Side-chain choices in a minibinder for an archaeal ArnR1-like protein

The target is an ArnR1-like winged helix-turn-helix domain-containing protein from Archaea.

Target sequence: MKNLDRILELLSDFKWCSINEIKTRISLPSDRLNEALSFLQEQSFISREDEKLRITPRGLKLLEIPS

Starting binder, 94 residues: SEEEEKIKKKKKILKSILKFFFVIVIPEFADDEEEEDKLLEEIIDFINGDDFEDFAENISDDEISEFISALKKTTSTSAFTFFLRELKDDLDDN

Backbone model:
């Protein structure tokens, strides 16, 4: 699940990051990226306020599982 | 060798299954951080242990398909579709 890992690693410093910045750093088509972000948000691995995203402590736990 | 490549692919599939299993079981813990940490540690220890190597070497394609079918039955269509796409991307890279 490497695209999921890349997104979580980008957010791993707990800073709020804009969706546009994520799009420039993650090499995925926008529809695939939006699907991945929705998945992470629904499961509480990331939080969203307006157009910004941040990892949660639960999201960091998911990163600990080897890929 | 072809056998080593097959085992490598099975390991990738099994790790993805375990990671997705962690994702879908979390809501059942009702925000119990201790239970989440227990499950997390069990998964990490299994993947890094000798039992995982033996399991990956001996698991059949039919048994893998049964695990994937169980995941499909226990989660939403959108989450399962995301899982399958992530798995395909993981396998296509190597």
């Amino acid at each position: 699940m490497k695209n999921l890992d890349r997104i979580l690693e980008l957010l791993s410093d707990f800073k709020w990051c804009s969706i546009n910045e994520i799009k420039t750093r993650i090499s995925l088509p926008s529809d695939r990226l939006n699907e991945a972000l929705s998945f992470l948000q629904e499961q509480s691995f990331i939080s969203r306020e307006d157009e910004k995203l941040r990892i949660t402590p639960r999201g960091l736990k998911l990163l600990e599982i080897p890929s | 060798s072809e056998e080593e490549e097959k085992i490598k692919k099975k390991k990738k599939i099994l790790k993805s299954i375990l990671k997705f299993f962690f994702v879908i079981v979390i809501p059942e813990f009702a925000d119990d951080e201790e239970e989440e940490d227990k499950l997390l540690e069990e998964i990490i220890d299994f993947i890094n242990g000798d039992d995982f190597e033996d399991f990956a070497e001996n698991i059949s394609d039919d048994e893998i398909s049964e695990f994937i079918s169980a995941l499909k039955k226990t989660t939403s269509t959108s989450a399962f579709t995301f899982f399958l796409r992530e798995l395909k991307d993981d396998l296509d890279d190597n």

All structures and binding outcomes here are computed predictions, and none has been measured in an experiment.

Round 1 mutates the binder with Lys19Asn and Phe82Trp, which seem to diminish predicted affinity sharply. Lys19, in the binder's first helix, normally forms a salt bridge with target Asp5 and hydrogen bonds to Ser67 and the Ile65 backbone. Phe82, in its fifth helix, rests against target Leu4, Glu35, Ala36 and Phe39. The mutant cannot be placed reliably, so its contacts are unknown. The starting binder remains the working design.

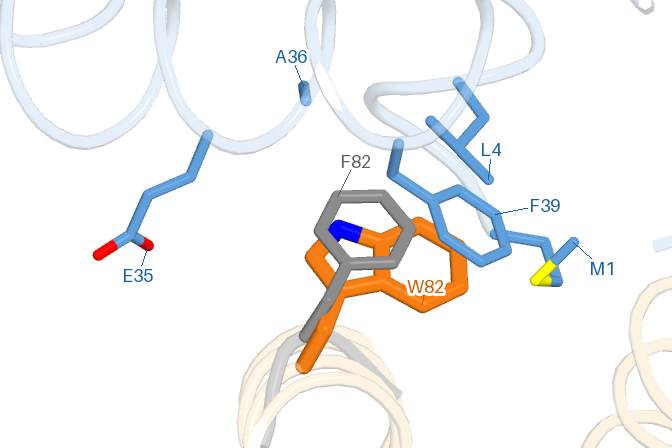
Phe82Trp near target Leu4, Glu35, Ala36 and Phe39, with the old side chain gray, the new one orange and target residues blue. Only one of the repeated predictions is pictured each time, with dashes for its possible hydrogen bonds; the discussion ignores those that don't recur across predictions.

With Phe22Gln and Asp37Asn in round 2, the binder is predicted to bind much more loosely. The first-helix Phe22 ring covers target Lys61, Leu62 and Ile65, whereas polar glutamine reaches only Ile65. In the second helix, Asn37 trades a salt bridge to target Lys61 for a hydrogen bond. Lost nonpolar cover and lost charge could both contribute, and neither mutation is kept.

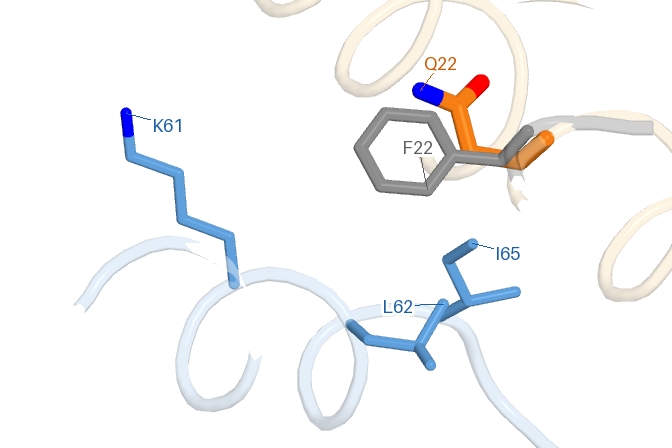
Phe22Gln beside target Lys61, Leu62 and Ile65.

In round 3, Ile47Met with Glu86Asp is strongly unfavorable for modelled binding. Met47, in the second helix, adds target Ile65 to the existing Pro66 contact. Fifth-helix Glu86 hydrogen bonds to target Asn3 and the nearby backbone and pairs with Arg32, but Asp86 engages only Met1. A side chain one carbon shorter plausibly cannot span that network. The pair is dropped.

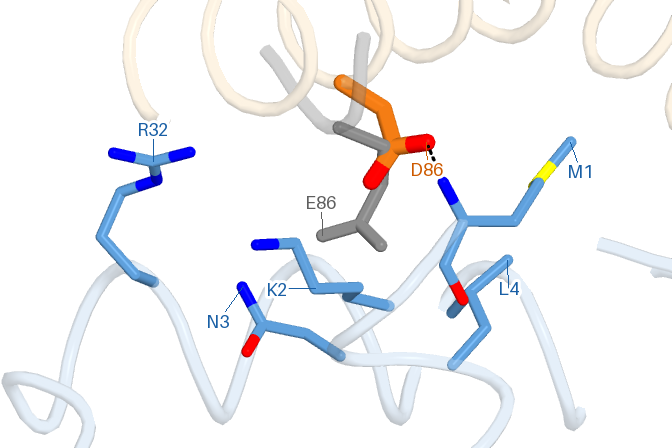
Glu86Asp with target Met1, Asn3, Leu4 and Arg32.

The computed verdict on round 4, Asp37Ala with Ser78Arg, is reduced binding. Alanine gives up the salt bridge to target Lys61. Arg78, replacing a fifth-helix serine that only grazes target Glu35, makes a new one with Glu42. Elsewhere, binder Asp31 loses target Arg58. The new ion pair apparently does not repay the losses, and the working design stands.

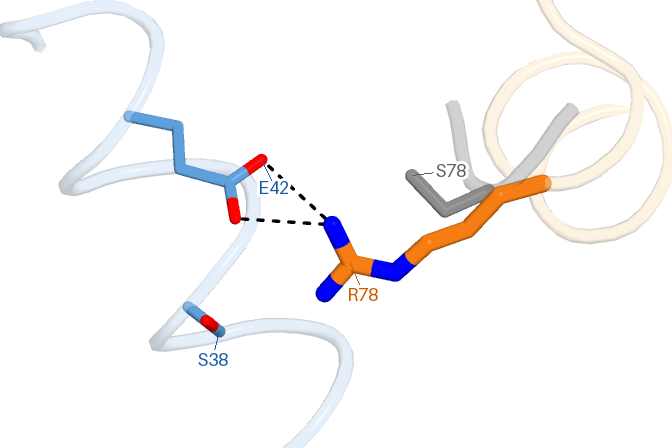
Ser78Arg near target Ser38 and Glu42.

Round 5 brings Lys15Arg and Arg85Lys, which seem to leave predicted affinity about intact. First-helix Arg15 retains the contact with target Ser67, adding a hydrogen bond to its backbone and a contact with Pro66. Fifth-helix Lys85 preserves the salt bridge to target Glu35. Both swaps conserve charge and partners, which may explain the tolerance, but neither is adopted.

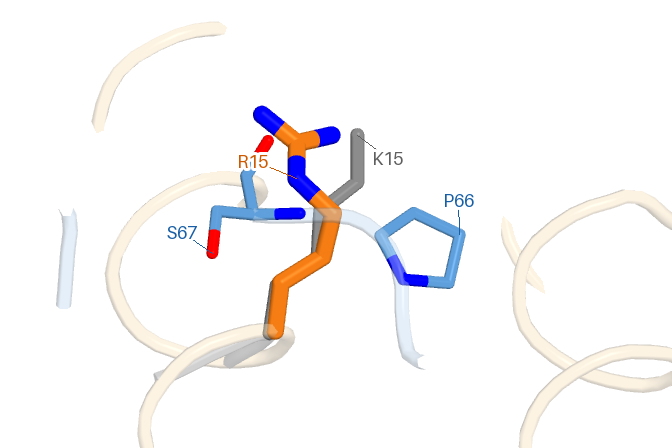
Lys15Arg beside target Pro66 and Ser67.

Given Lys19Arg and Arg85Lys in round 6, the binder is expected to hold the target far more loosely. Lys85 again pairs with target Glu35. Arg19 keeps target Asp5, but hydrogen bonds to the Leu62 backbone instead of Ile65 and Ser67. Since Lys85 was tolerated in round 5, suspicion falls on Arg19: its broad guanidinium group may not fit where lysine's compact tip does. Both are discarded.

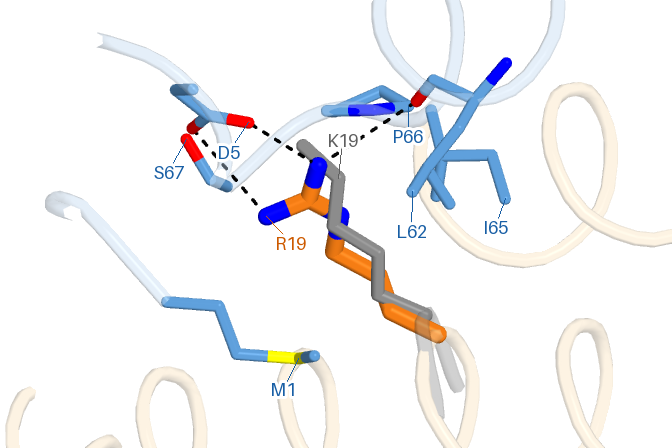
Lys19Arg among target Asp5, Leu62, Ile65 and Ser67.

Round 7's Lys15Arg with Glu36Asp is highly unfavorable for predicted binding. Arg15 still touches target Ser67. Second-helix Glu36 forms salt bridges with target Arg58 and Lys61, which the shorter aspartate hardly reaches, and binder Ile26 and Asp31 also lose Arg58. With Arg15 tolerated earlier, the shortened acid is the likelier cause. The working design is unchanged.

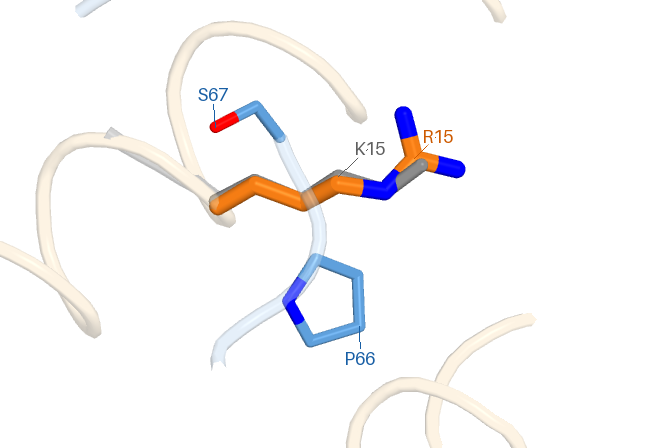
Lys15Arg next to target Pro66 and Ser67.

For Phe20Tyr and Val23Met in round 8, the modelled verdict is reduced binding. Both lie in the first helix. Tyr20 keeps phenylalanine's contacts with target Met1 and Phe39. Val23 nestles among target Phe39, Gln43, Phe45 and Leu62; methionine leaves Gln43 and extends to Met1 and Leu4. Binder Ile26 loses target Phe45 and Arg58, so the added bulk may shift the helix. Neither mutation stays.

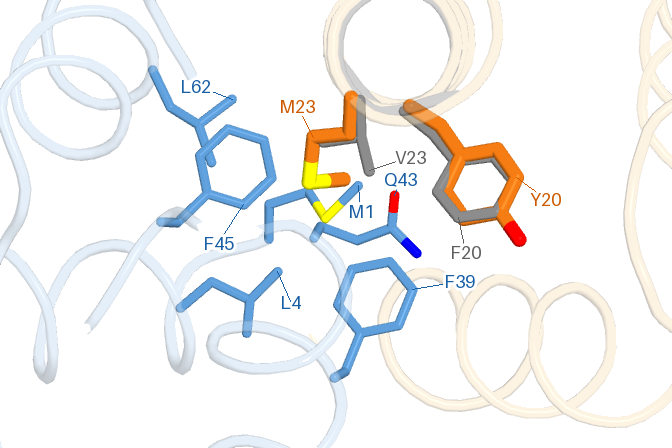
Val23Met and Phe20Tyr with target Met1, Leu4, Phe39, Phe45 and Leu62.

In round 9, Glu36Arg and Phe82Thr appear to cut computed affinity severely. Arg36 replaces attraction to target Arg58 and Lys61 with a positive charge close to Arg58. The small Thr82 retains target Leu4 and Phe39 but loses Glu35 and Ala36. Charge repulsion and poorer packing are both reasonable explanations, and the pair is rejected.

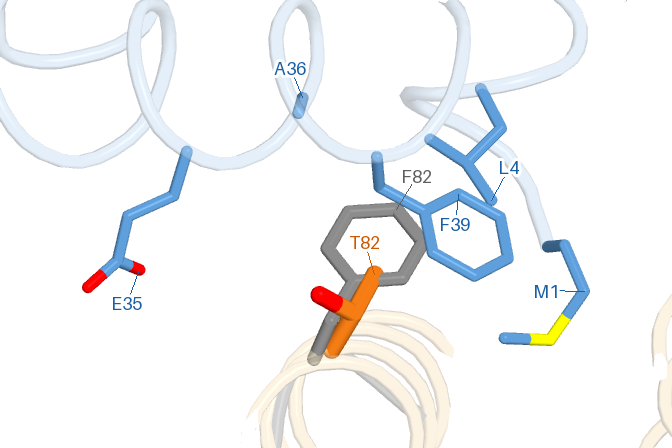
Phe82Thr facing target Leu4, Glu35, Ala36 and Phe39.

Once round 10 installs Asp31Tyr and Phe82Glu, the binder is predicted to bind more loosely. Asp31, in the loop after the first helix, pairs with target Arg58, while tyrosine finds no lasting partner. Glu82 touches only target Phe39. A carboxylate is probably a poor substitute for a ring on this largely nonpolar patch, though the mutations are not separated. The working design stands.

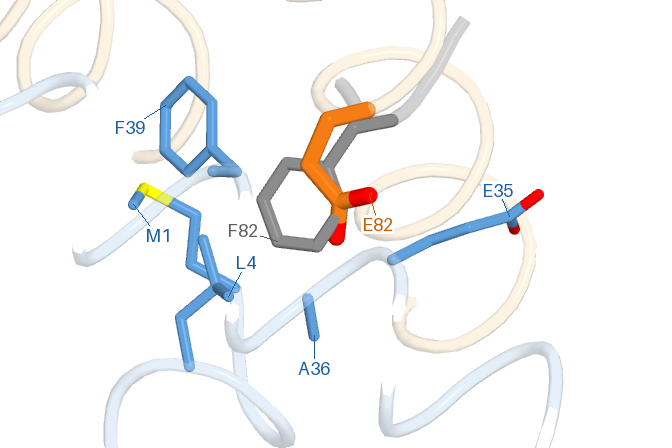
Phe82Glu near target Leu4, Glu35, Ala36 and Phe39.

Ile44Val with Glu86Lys, in round 11, is very unfavorable for computed binding. Valine trims a second-helix side chain that leans on target Glu64, and lysine reverses the charge that paired with target Arg32. Repulsion is conceivable, but the modelled complex is too uncertain to show it. Neither is carried forward.

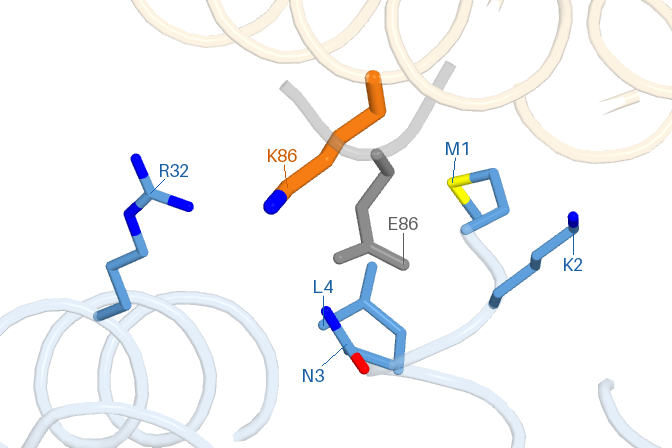
Glu86Lys with target Asn3, Leu4 and Arg32.

The predicted verdict on Lys19Met and Asp31Tyr in round 12 is greatly reduced binding. No dependable binding arrangement emerges. Methionine resembles lysine in length but lacks the charged tip that engages target Asp5, Ile65 and Ser67. Tyr31 still allowed a defined complex in round 10, which points toward Met19. Both are set aside.

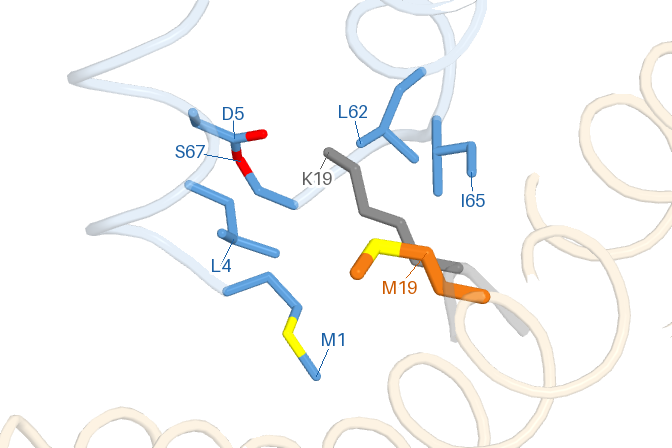
Lys19Met among target Asp5, Leu62, Ile65 and Ser67.

Round 13 introduces Lys19Leu and Asp37Gln, which seem to weaken predicted affinity drastically. Again the binder's placement is uncertain. Leucine cannot supply Lys19's polar bonds, and neutral glutamine cannot form Asp37's salt bridge with target Lys61. Earlier neutral residues at binder position 37 left a defined complex, so Leu19 is the stronger suspect. The pair is dropped.

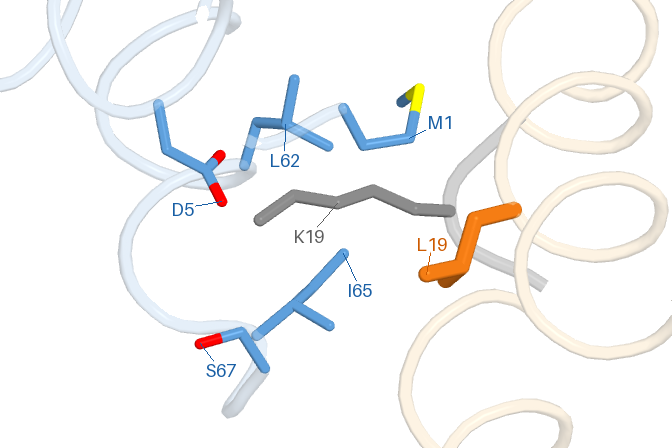
Lys19Leu near target Met1, Asp5, Leu62 and Ile65.

With Ile26His and Glu33Asp in round 14, the binder is expected to bind about as before. First-helix His26 keeps isoleucine's contacts with target Phe45 and Arg58 and adds a hydrogen bond to the Gln43 backbone. Second-helix Glu33 only brushes target Lys61, whereas Asp33 pairs with Arg58 as binder Asp31 lets go. One acid seems to stand in for another, and the working design is retained.

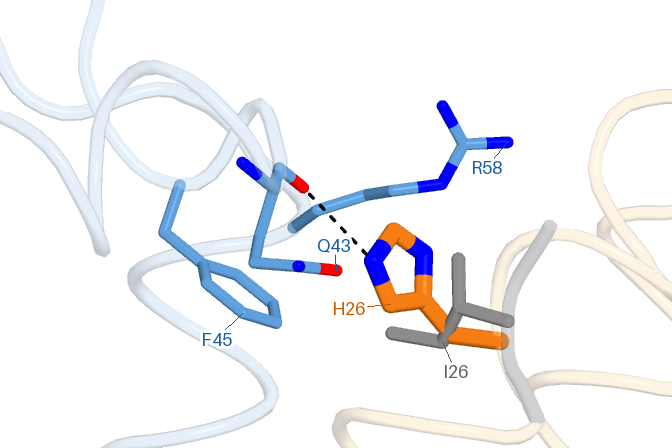
Ile26His beside target Gln43, Phe45 and Arg58.

In round 15, Pro27Gln with Ala79Lys is favorable for predicted binding. First-helix Pro27 scarcely meets target Gln43, but glutamine hydrogen bonds to it. Fifth-helix Lys79 keeps alanine's contact with target Phe39 and also reaches Gln43. Engaging this polar residue from two helices may outweigh binder Glu86's lost hydrogen bonds to the target backbone. The credit cannot be divided, and both mutations enter the working design.

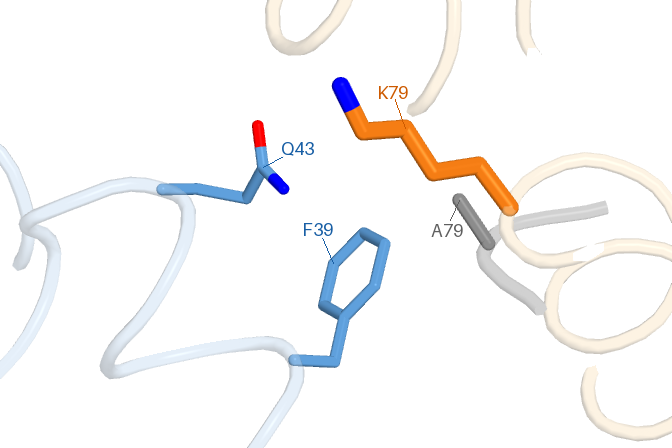
Ala79Lys with target Phe39 and Gln43.

The computed verdict on round 16, Val23Ile with Asp31Leu, is improved binding. Ile23 keeps target Phe39, Phe45 and Leu62, though not Gln43. Leu31 gives up the salt bridge to target Arg58 and makes only glancing contact. The contacts do not explain the gain, although isoleucine may fill the nonpolar site more snugly while keeping the branched shape that methionine lacked. Both mutations join the working design.

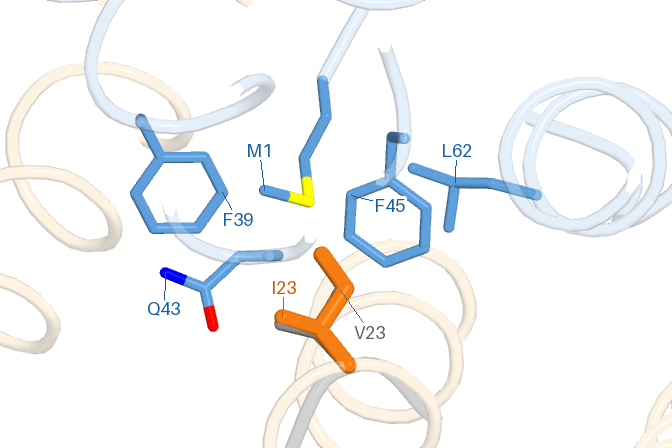
Val23Ile among target Phe39, Gln43, Phe45 and Leu62.

Phe22Leu and Leu31Asn, in round 17, seem to diminish modelled affinity greatly. Leu22 keeps target Ile65 but loses Leu62, much as glutamine did, and Asn31 has no persistent partner. Binder Lys19 also loses its hydrogen bonds to target Ile65 and Ser67. The Phe22 ring may therefore help seat its neighbors in a way nonpolar character alone cannot. Neither mutation is kept.

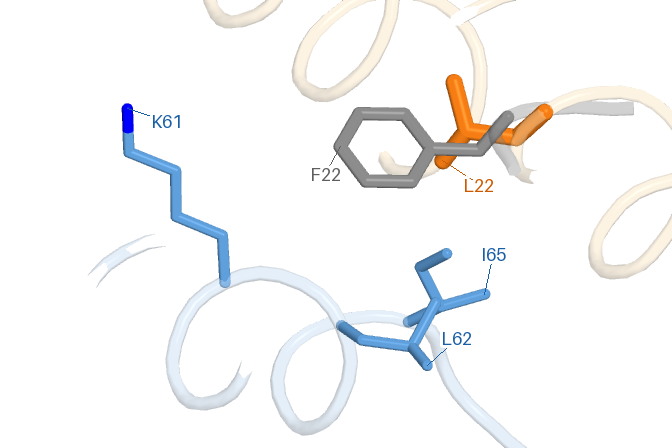
Phe22Leu beside target Lys61, Leu62 and Ile65.

With Lys19Gln and Phe82Trp in round 18, the binder is predicted to bind more loosely. Gln19 hydrogen bonds to target Asp5 and the Met1 backbone, but lacks the salt bridge and the links to Ile65 and Ser67. Trp82 gains target Met1 and loses Ala36, while binder Lys79 loses its hydrogen bond to target Gln43. Either mutation could be responsible, and the working design stands.

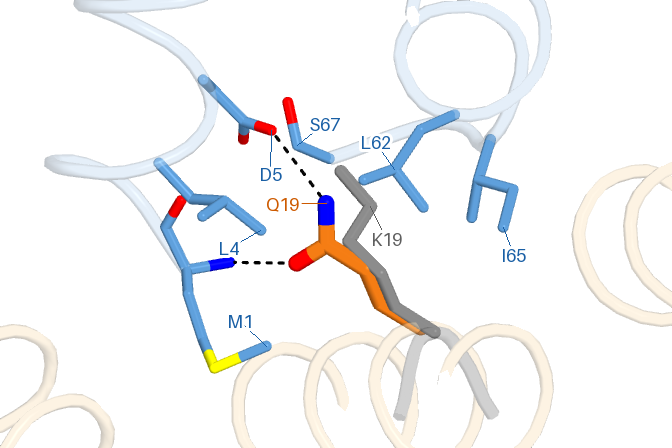
Lys19Gln with target Met1, Asp5, Leu62, Ile65 and Ser67.

The best design overall is that of round 16, carrying Val23Ile, Pro27Gln, Asp31Leu and Ala79Lys. It is predicted to bind far better than the starting binder, with a confidently modelled interface.

Final binder: SEEEEKIKKKKKILKSILKFFFIIVIQEFALDEEEEDKLLEEIIDFINGDDFEDFAENISDDEISEFISALKKTTSTSKFTFFLRELKDDLDDN

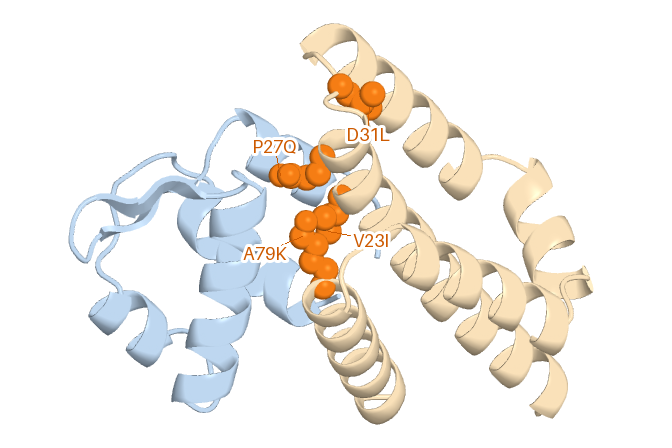
The whole final complex, with the target pale blue, the binder pale orange and side chains that differ from the start as orange spheres.

The predictions favor a nonpolar center, with binder Phe20, Phe22, Ile23 and Phe82 covering target Met1, Leu4, Phe39, Phe45, Leu62 and Ile65. They prefer phenylalanine at binder positions 22 and 82 and a compact, branched side chain at 23. They also favor lysine at 19, linking target Asp5 to Ile65 and Ser67; every variant replacing it fares worse, though each carries a second mutation.

Around that center, the models favor acids facing the target's positive charges: binder Glu36 toward Arg58 and Lys61, Asp37 toward Lys61, and Glu86 toward Arg32 and Asn3. Long polar side chains at binder positions 27 and 79, reaching target Gln43, are favored together. Binder positions 15 and 85 appear to accept lysine or arginine, and the salt bridge from 31 seems dispensable. The predictions argue against shortening or reversing the acids at 36 and 86, neutralizing 37, replacing the rings at 22 and 82, or substituting Lys19, even with arginine.